Student: The target is a DUF4252 domain-containing protein from Savagea, possibly just one domain of it: MKKLFISLFAFMFIAGCSPKTEGVDVVFPYFYFADLPIADIQEDFDHEPFEKIARNEQRQVVFTMPEERREQLEQQTYDNMSAFLDQDVSMSFQKIEHNEDYTEFTLHVEEQKYMNYQEENLLFVLLEDSVLHQVYSNKKPETIRTVATIVNEHGEEIQKITLADDNA

The starting design is a 79-residue minibinder: MFFFFFRFILKRLSEEQKEELEELLDEVENDESFKEYKKEDGSPKRNLLEELIILFFKRKRGNSSKEEIIEELREFVKK

Predicted starting complex, target first:
Amino acid sequence: MKKLFISLFAFMFIAGCSPKTEGVDVVFPYFYFADLPIADIQEDFDHEPFEKIARNEQRQVVFTMPEERREQLEQQTYDNMSAFLDQDVSMSFQKIEHNEDYTEFTLHVEEQKYMNYQEENLLFVLLEDSVLHQVYSNKKPETIRTVATIVNEHGEEIQKITLADDNA
Amino acid sequence: MFFFFFRFILKRLSEEQKEELEELLDEVENDESFKEYKKEDGSPKRNLLEELIILFFKRKRGNSSKEEIIEELREFVKK
Repeated sequence: MKKLFISLFAFMFIAGCSPKTEGVDVVFPYFYFADLPIADIQEDFDHEPFEKIARNEQRQVVFTMPEERREQLEQQTYDNMSAFLDQDVSMSFQKIEHNEDYTEFTLHVEEQKYMNYQEENLLFVLLEDSVLHQVYSNKKPETIRTVATIVNEHGEEIQKITLADDNA
Repeated sequence: MFFFFFRFILKRLSEEQKEELEELLDEVENDESFKEYKKEDGSPKRNLLEELIILFFKRKRGNSSKEEIIEELREFVKK
């Protein structure tokens, strides 16, 4: 009987110990949900196979889900990023370079179109899947980090976006 | 809010853009072709909302109507 070991950090140890008759804990970094009420968060996942949503002592949101579901979400977020990178969905994006882990991106854009069409908003679709993929890969929330550097047609950096918890 | 970046998107929209997005969300709520991609309250699940956001911002100047966005969204859910 392993229910007493289900907690944010004890759950990571349990994942190595025995087959699950319960779910695994997936921990979101604070910046992702910030101070949203659990009820609002739960509404978005009411039809998912999640069993429990709660906040831990660090105010991070923790989802308890079947291991198979975590694996499906990990794969889905990867597939979403791959599809986004393969699609011609923008007016300004000329090239999107990324690291092997899909956590660092360099976007080459036509600057005037990028600004005029507000394509930062399209970029955030990609960056959210990058954060979620790290979450569903069971990375420690304090190590979850996504960075995008936007470079114009002249090779000049015009923007840098970092999605990570504050170290303050 | 449905997820982290939707909150940021809403804060950056003009009042006209908010009205347009709200009208699109209402059309999705009332359209049975999206039934498997909606939550019990009629709001879109994450995948459908993500595609809607992409289509909302993926517009050429002067050629993206609300009806065109909805039709593209219908094609998305057929896949």

What is the site like?

Tutor: It is mostly helical. Target Phe31, Tyr32, Leu122, Phe124 and Val125 offer hydrophobic surface, bordered by polar Gln118 and Asn121 and acidic Asp44, Glu128 and Asp129. The binder approaches mainly with its first and fourth helices. All structures and binding effects here are computed predictions, not measurements. Each candidate is compared with the baseline, the best design so far.

Student: What affinity change is expected for R12N+S14D+D41S+N47Q?

Tutor: A large increase, so this becomes the baseline. Binder Gln47 reaches target Gln76 and hydrogen-bonds to Asn80, both only grazed by the shorter Asn. The other substitutions make little direct contact. The binder also shifts, its Gly42 backbone bonding to target Arg69 and its Arg46 meeting target Leu132. Gln47 plausibly helps, but its share cannot be isolated.

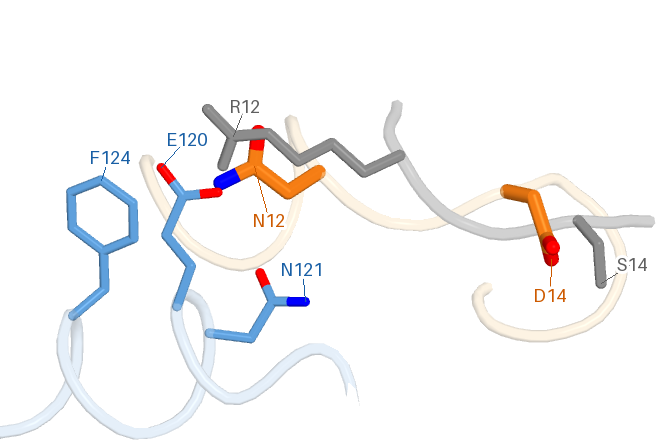
R12N and S14D near target Glu120, Asn121 and Phe124, with old side chains gray, new ones orange and target residues blue. Throughout, dashed lines are the polar contacts of just the one model drawn; the text counts only contacts that most of the models share.

Student: Compare F57I with the baseline: which is predicted to bind more tightly?

Tutor: The baseline, by far. In the fourth helix, Ile57 touches target Asn121 and Leu122 just as Phe did, while binder Ile53 loses target Val125. The contacts explain little, though a broad ring may fill this spot better than a branched chain.

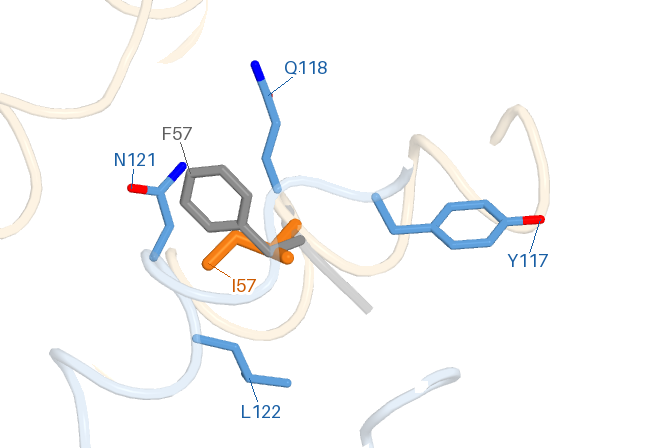
F57I with target Tyr117, Gln118, Asn121 and Leu122.

Student: Does F4K+R46K+K58H improve or worsen predicted binding?

Tutor: It worsens it greatly. Binder Lys46 keeps Arg's salt bridge to target Asp129, His58 gains a bond to the target's Val89 backbone, and Lys4 meets target Asp40 where Phe brushed Tyr32. These contacts don't account for the drop.

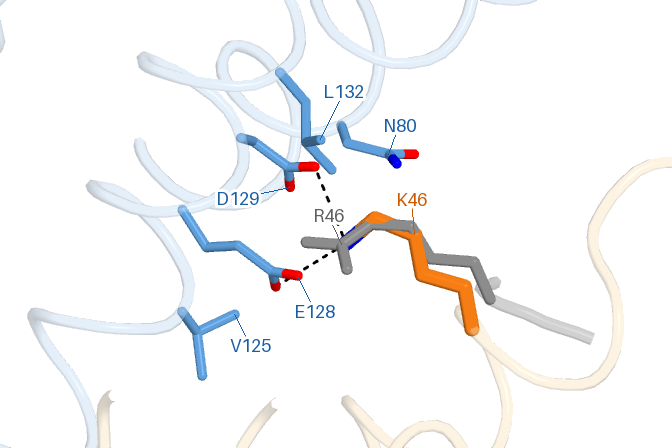
R46K with target Val125, Glu128, Asp129 and Leu132.

Student: True or false: E50T+I54V+R61H would boost predicted affinity.

Tutor: False; it falls sharply. Binder Thr50 lacks Glu's hydrogen bond to target Asn80, and the smaller Val54 trades target Val89 for Leu122. His61 gains target Tyr117, but the binder's Gly42 bond and Ile53 contact disappear. Shorter side chains may leave the fourth helix poorly seated.

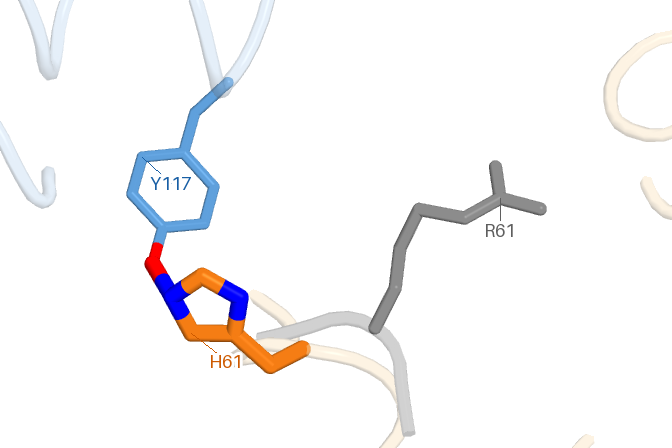
R61H beside target Tyr117, with the old binder laid onto the new pose.

Student: What is the computed verdict on S43E: tighter, looser or the same?

Tutor: Much looser. In the binder's loop, Ser43 hydrogen-bonds to target Glu48, whereas Glu43 finds no lasting partner. The binder moves, gaining a salt bridge to target Asp44 but losing its bonds to Arg69 and Asn80. Replacing a small hydrogen-bond donor with an acid probably suits this acidic neighbourhood badly.

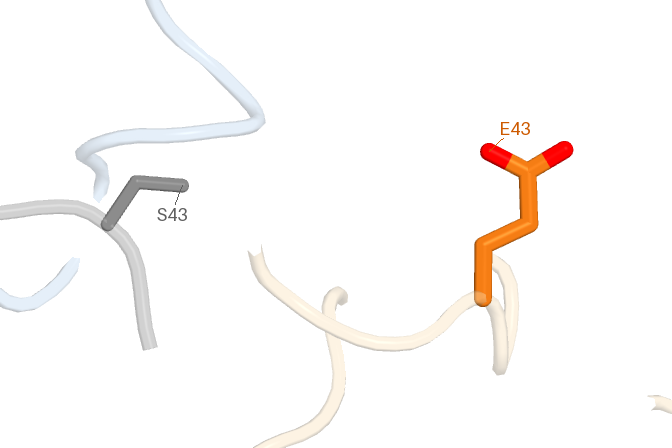
S43E, with the old binder laid onto the new pose and no target residue close enough to draw.

Student: How is E50K expected to change affinity?

Tutor: It raises it, giving a new baseline. Binder Glu50 sits near the like-charged target Asp129. Lys gives up the hydrogen bond to target Asn80 but still lies against Asn80 and Val125, so relief of repulsion is a likely reason. The pose also adjusts: binder Ser43 and Pro44 reach target Asp46, and Ser43 bonds to target Gln76.

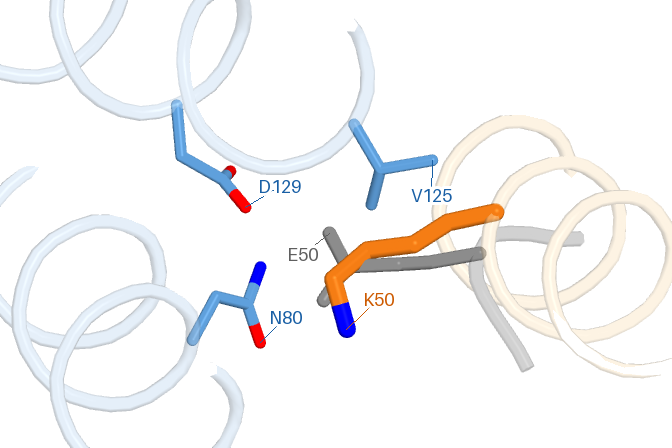
E50K with target Asn80, Val125 and Asp129.

Student: Which should bind more tightly in the model, F4S+R46N+F57Y or the baseline?

Tutor: The baseline, by a wide margin. Binder Ser4 abandons the hydrophobic contacts Phe now makes with target Phe31, Tyr32 and Leu163. Asn46 replaces salt bridges to target Glu128 and Asp129 with hydrogen bonds to Tyr32 and Glu128. Tyr57 adds bonds to target Asn121 and the Tyr117 and Gln118 backbone, which apparently cannot offset the losses.

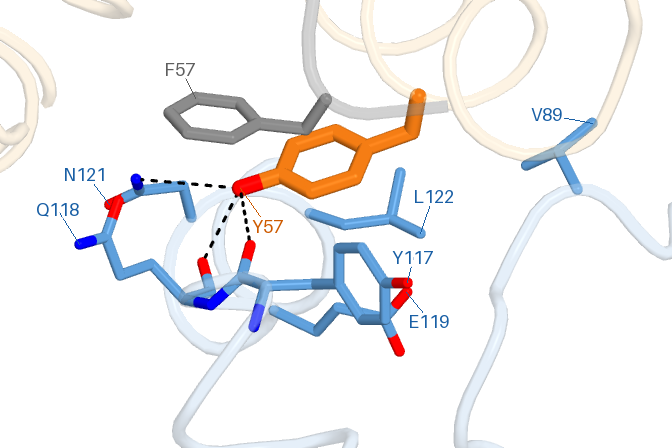
F57Y with target Tyr117, Gln118, Glu119, Asn121 and Leu122.

Student: Is F8Q+L13V+R46M predicted to help or hurt?

Tutor: Neither; it looks neutral, and the baseline stays. Binder Gln8 still touches target Phe124, and position 13 remains peripheral. Met46 loses Arg's salt bridges but keeps target Leu132 and adds Phe45, while binder Phe5 gains target Val125. Hydrophobic contact may compensate for the missing charge.

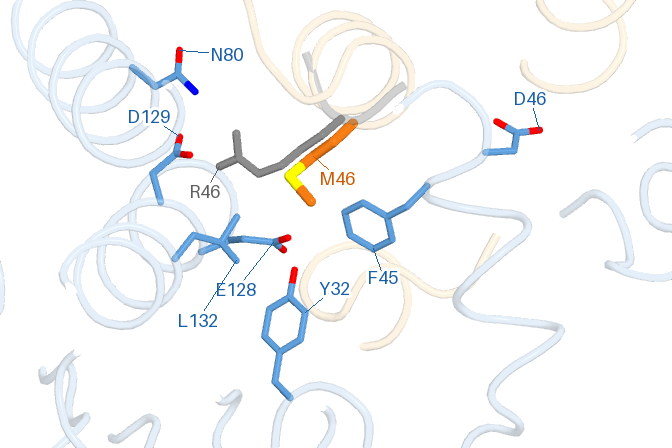
R46M with target Phe45, Glu128, Asp129 and Leu132.

Student: True or false: F5H+G42E+K50Q strengthens modelled binding.

Tutor: False; it weakens greatly. Binder His5 leaves target Phe124 and Glu128 for Phe45. Glu42 loses Gly's backbone bond to target Arg69 and puts an acid beside target Glu48. Gln50 keeps target Val125 but drops Asn80. Any of these could contribute.

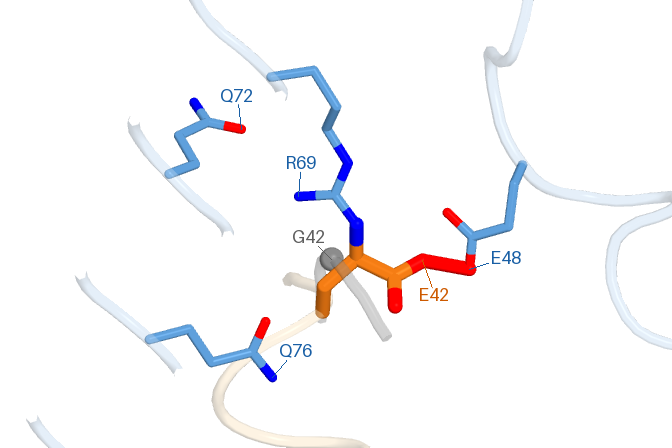
G42E with target Glu48, Arg69, Gln72 and Gln76.

Student: Is I9V predicted to be tighter, looser or the same?

Tutor: About the same, so it is not kept. In the first helix, Val9 only skims target Asn121, which Ile rests against, and binder Arg61 gains a bond to the target's Val89 backbone. Ile's extra carbon seems dispensable.

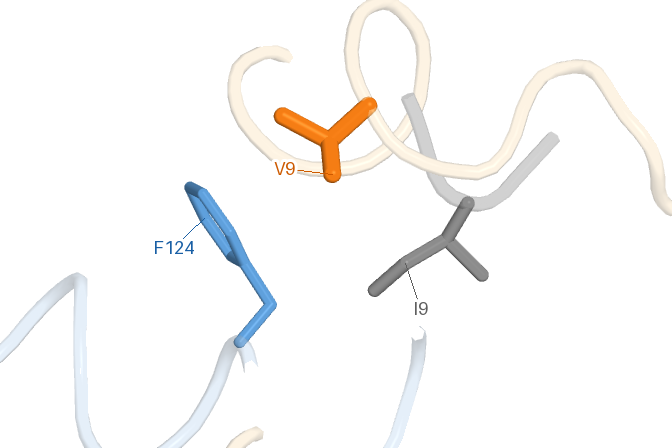
I9V near target Phe124, with the old binder laid onto the new pose.

Student: What is expected of affinity with F8Y+R46N+K50R+R61E?

Tutor: A decrease. Binder Tyr8 adds a hydrogen bond to target Glu120, and Arg50 a salt bridge to Asp129. However, Asn46 forfeits Arg's salt bridges and target Leu132, Glu61 trades target Tyr117 for Met91, and the binder's loop leaves target Asp46 and Gln76. Those losses may outweigh the gains.

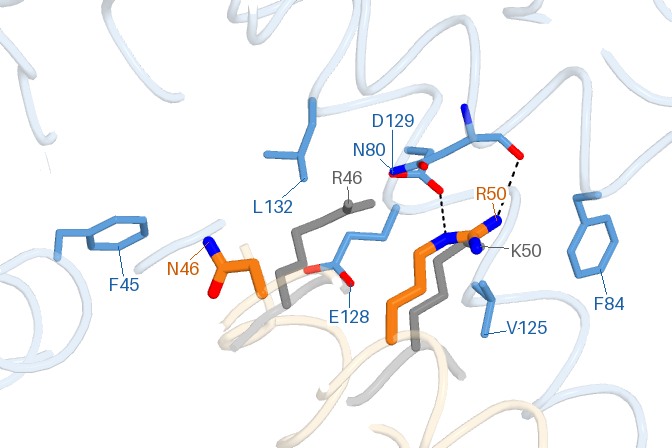
K50R and R46N with target Phe45, Asn80, Val125, Glu128, Asp129 and Leu132.

Student: Between R61Y and the baseline, which has the tighter predicted binding?

Tutor: The baseline. Binder Tyr61 keeps target Tyr117 and adds Met91, but binder Phe57 loses target Leu122, and Ser43 its bond to target Gln76. The rigid ring may disturb neighbouring contacts that flexible Arg accommodates.

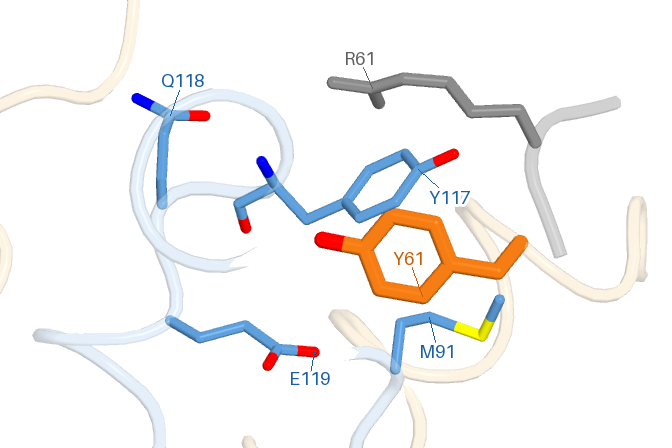
R61Y with target Met91 and Tyr117, with the old binder laid onto the new pose.

Student: Does F3Q+L13D+F57Q make modelled binding better or worse?

Tutor: Worse. Binder Gln57 bonds to the target's Tyr117 and Gln118 backbone and keeps Leu122, but no longer covers Asn121. Gln3 gains target Leu36, while Asp13 has no stable contact. The first helix rearranges, with binder Phe4 leaving target Phe31 and Phe5 leaving Phe124. The cause cannot be pinned on one substitution.

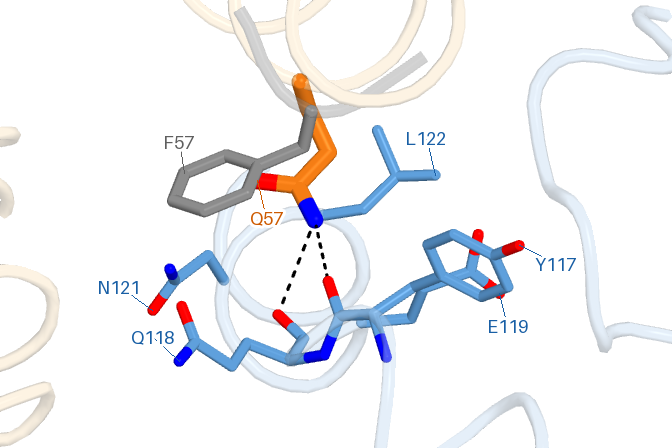
F57Q with target Tyr117, Gln118, Asn121 and Leu122.

Student: True or false: N12R+D14S+Q17E+Q47N raises computed affinity.

Tutor: False; it drops steeply. This restores the starting residues at binder positions 12, 14 and 47. Arg12 gains a salt bridge to target Glu120 but lacks Asn's hydrogen bond to Asn121, and Ser14 stays unengaged. Glu17 loses the bond to target Gln118, and Asn47 the one to Asn80. That suggests well-placed amides matter, without showing which matters most.

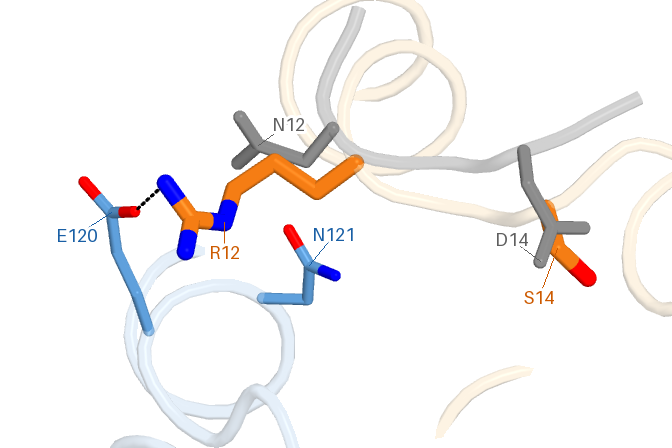
N12R and D14S near target Glu120 and Asn121.

Student: And the predicted verdict on F2L+F8I+I9V?

Tutor: Tighter, and it is kept. Where binder Phe2 touches target Phe45, Leu2 nestles among Leu36, Asp40, Ile41 and Asp44, bonding to Asp44 through its backbone. Ile8 and Val9 keep target Phe124 and Asn121. Binder Phe4 gains target Phe124 and Phe5 gains Val125, although Ser43 loses its contacts. I9V alone looks neutral, and Leu2 plausibly helps the first helix settle, but it is never tested alone.

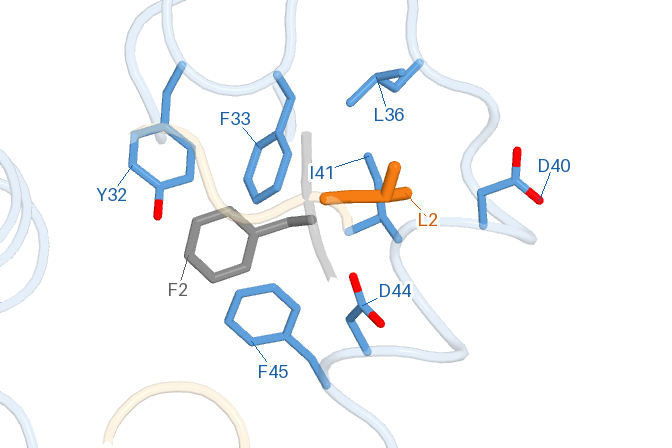
F2L with target Leu36, Asp40, Ile41, Asp44 and Phe45.

Student: Which design is best overall?

Tutor: That last candidate, predicted to bind far better than the start, with a confidently modelled interface. It carries F2L+F8I+I9V+R12N+S14D+D41S+N47Q+E50K: MLFFFFRIVLKNLDEEQKEELEELLDEVENDESFKEYKKESGSPKRQLLKELIILFFKRKRGNSSKEEIIEELREFVKK

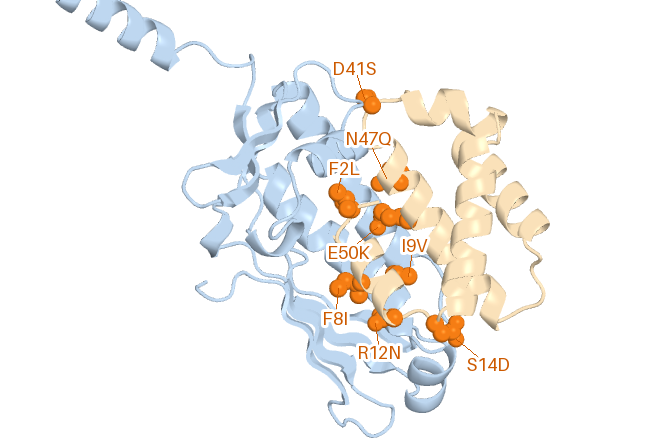
The final complex, with the target pale blue, the binder pale orange and side chains that differ from the start as orange spheres.

Student: So what does this target want from a binder?

Tutor: The predictions favor a hydrophobic start to the chain: binder Leu2 against target Leu36 and Ile41, and Phe4 and Phe5 over target Phe31, Tyr32, Phe124 and Val125. Positions 8 and 9 seem more tolerant. In the fourth helix, they favor Ile54 and Phe57 around target Leu122, with Arg61 by target Tyr117.

Near target Glu128 and Asp129, they favor Lys at binder position 50 and a long side chain at 46, Arg or perhaps Met. Around the rim, binder Asn12, Gln17 and Gln47 supply amides to target Asn121, Gln118 and Asn80, though that evidence comes from combined substitutions.

They disfavor acids at binder positions 43 and 50, and possibly 42, as well as Ile at 57 and Tyr at 61. Candidates with polar replacements for Phe4, Phe5 or Phe57 all fare worse, even when they add hydrogen bonds, though each carries other substitutions too.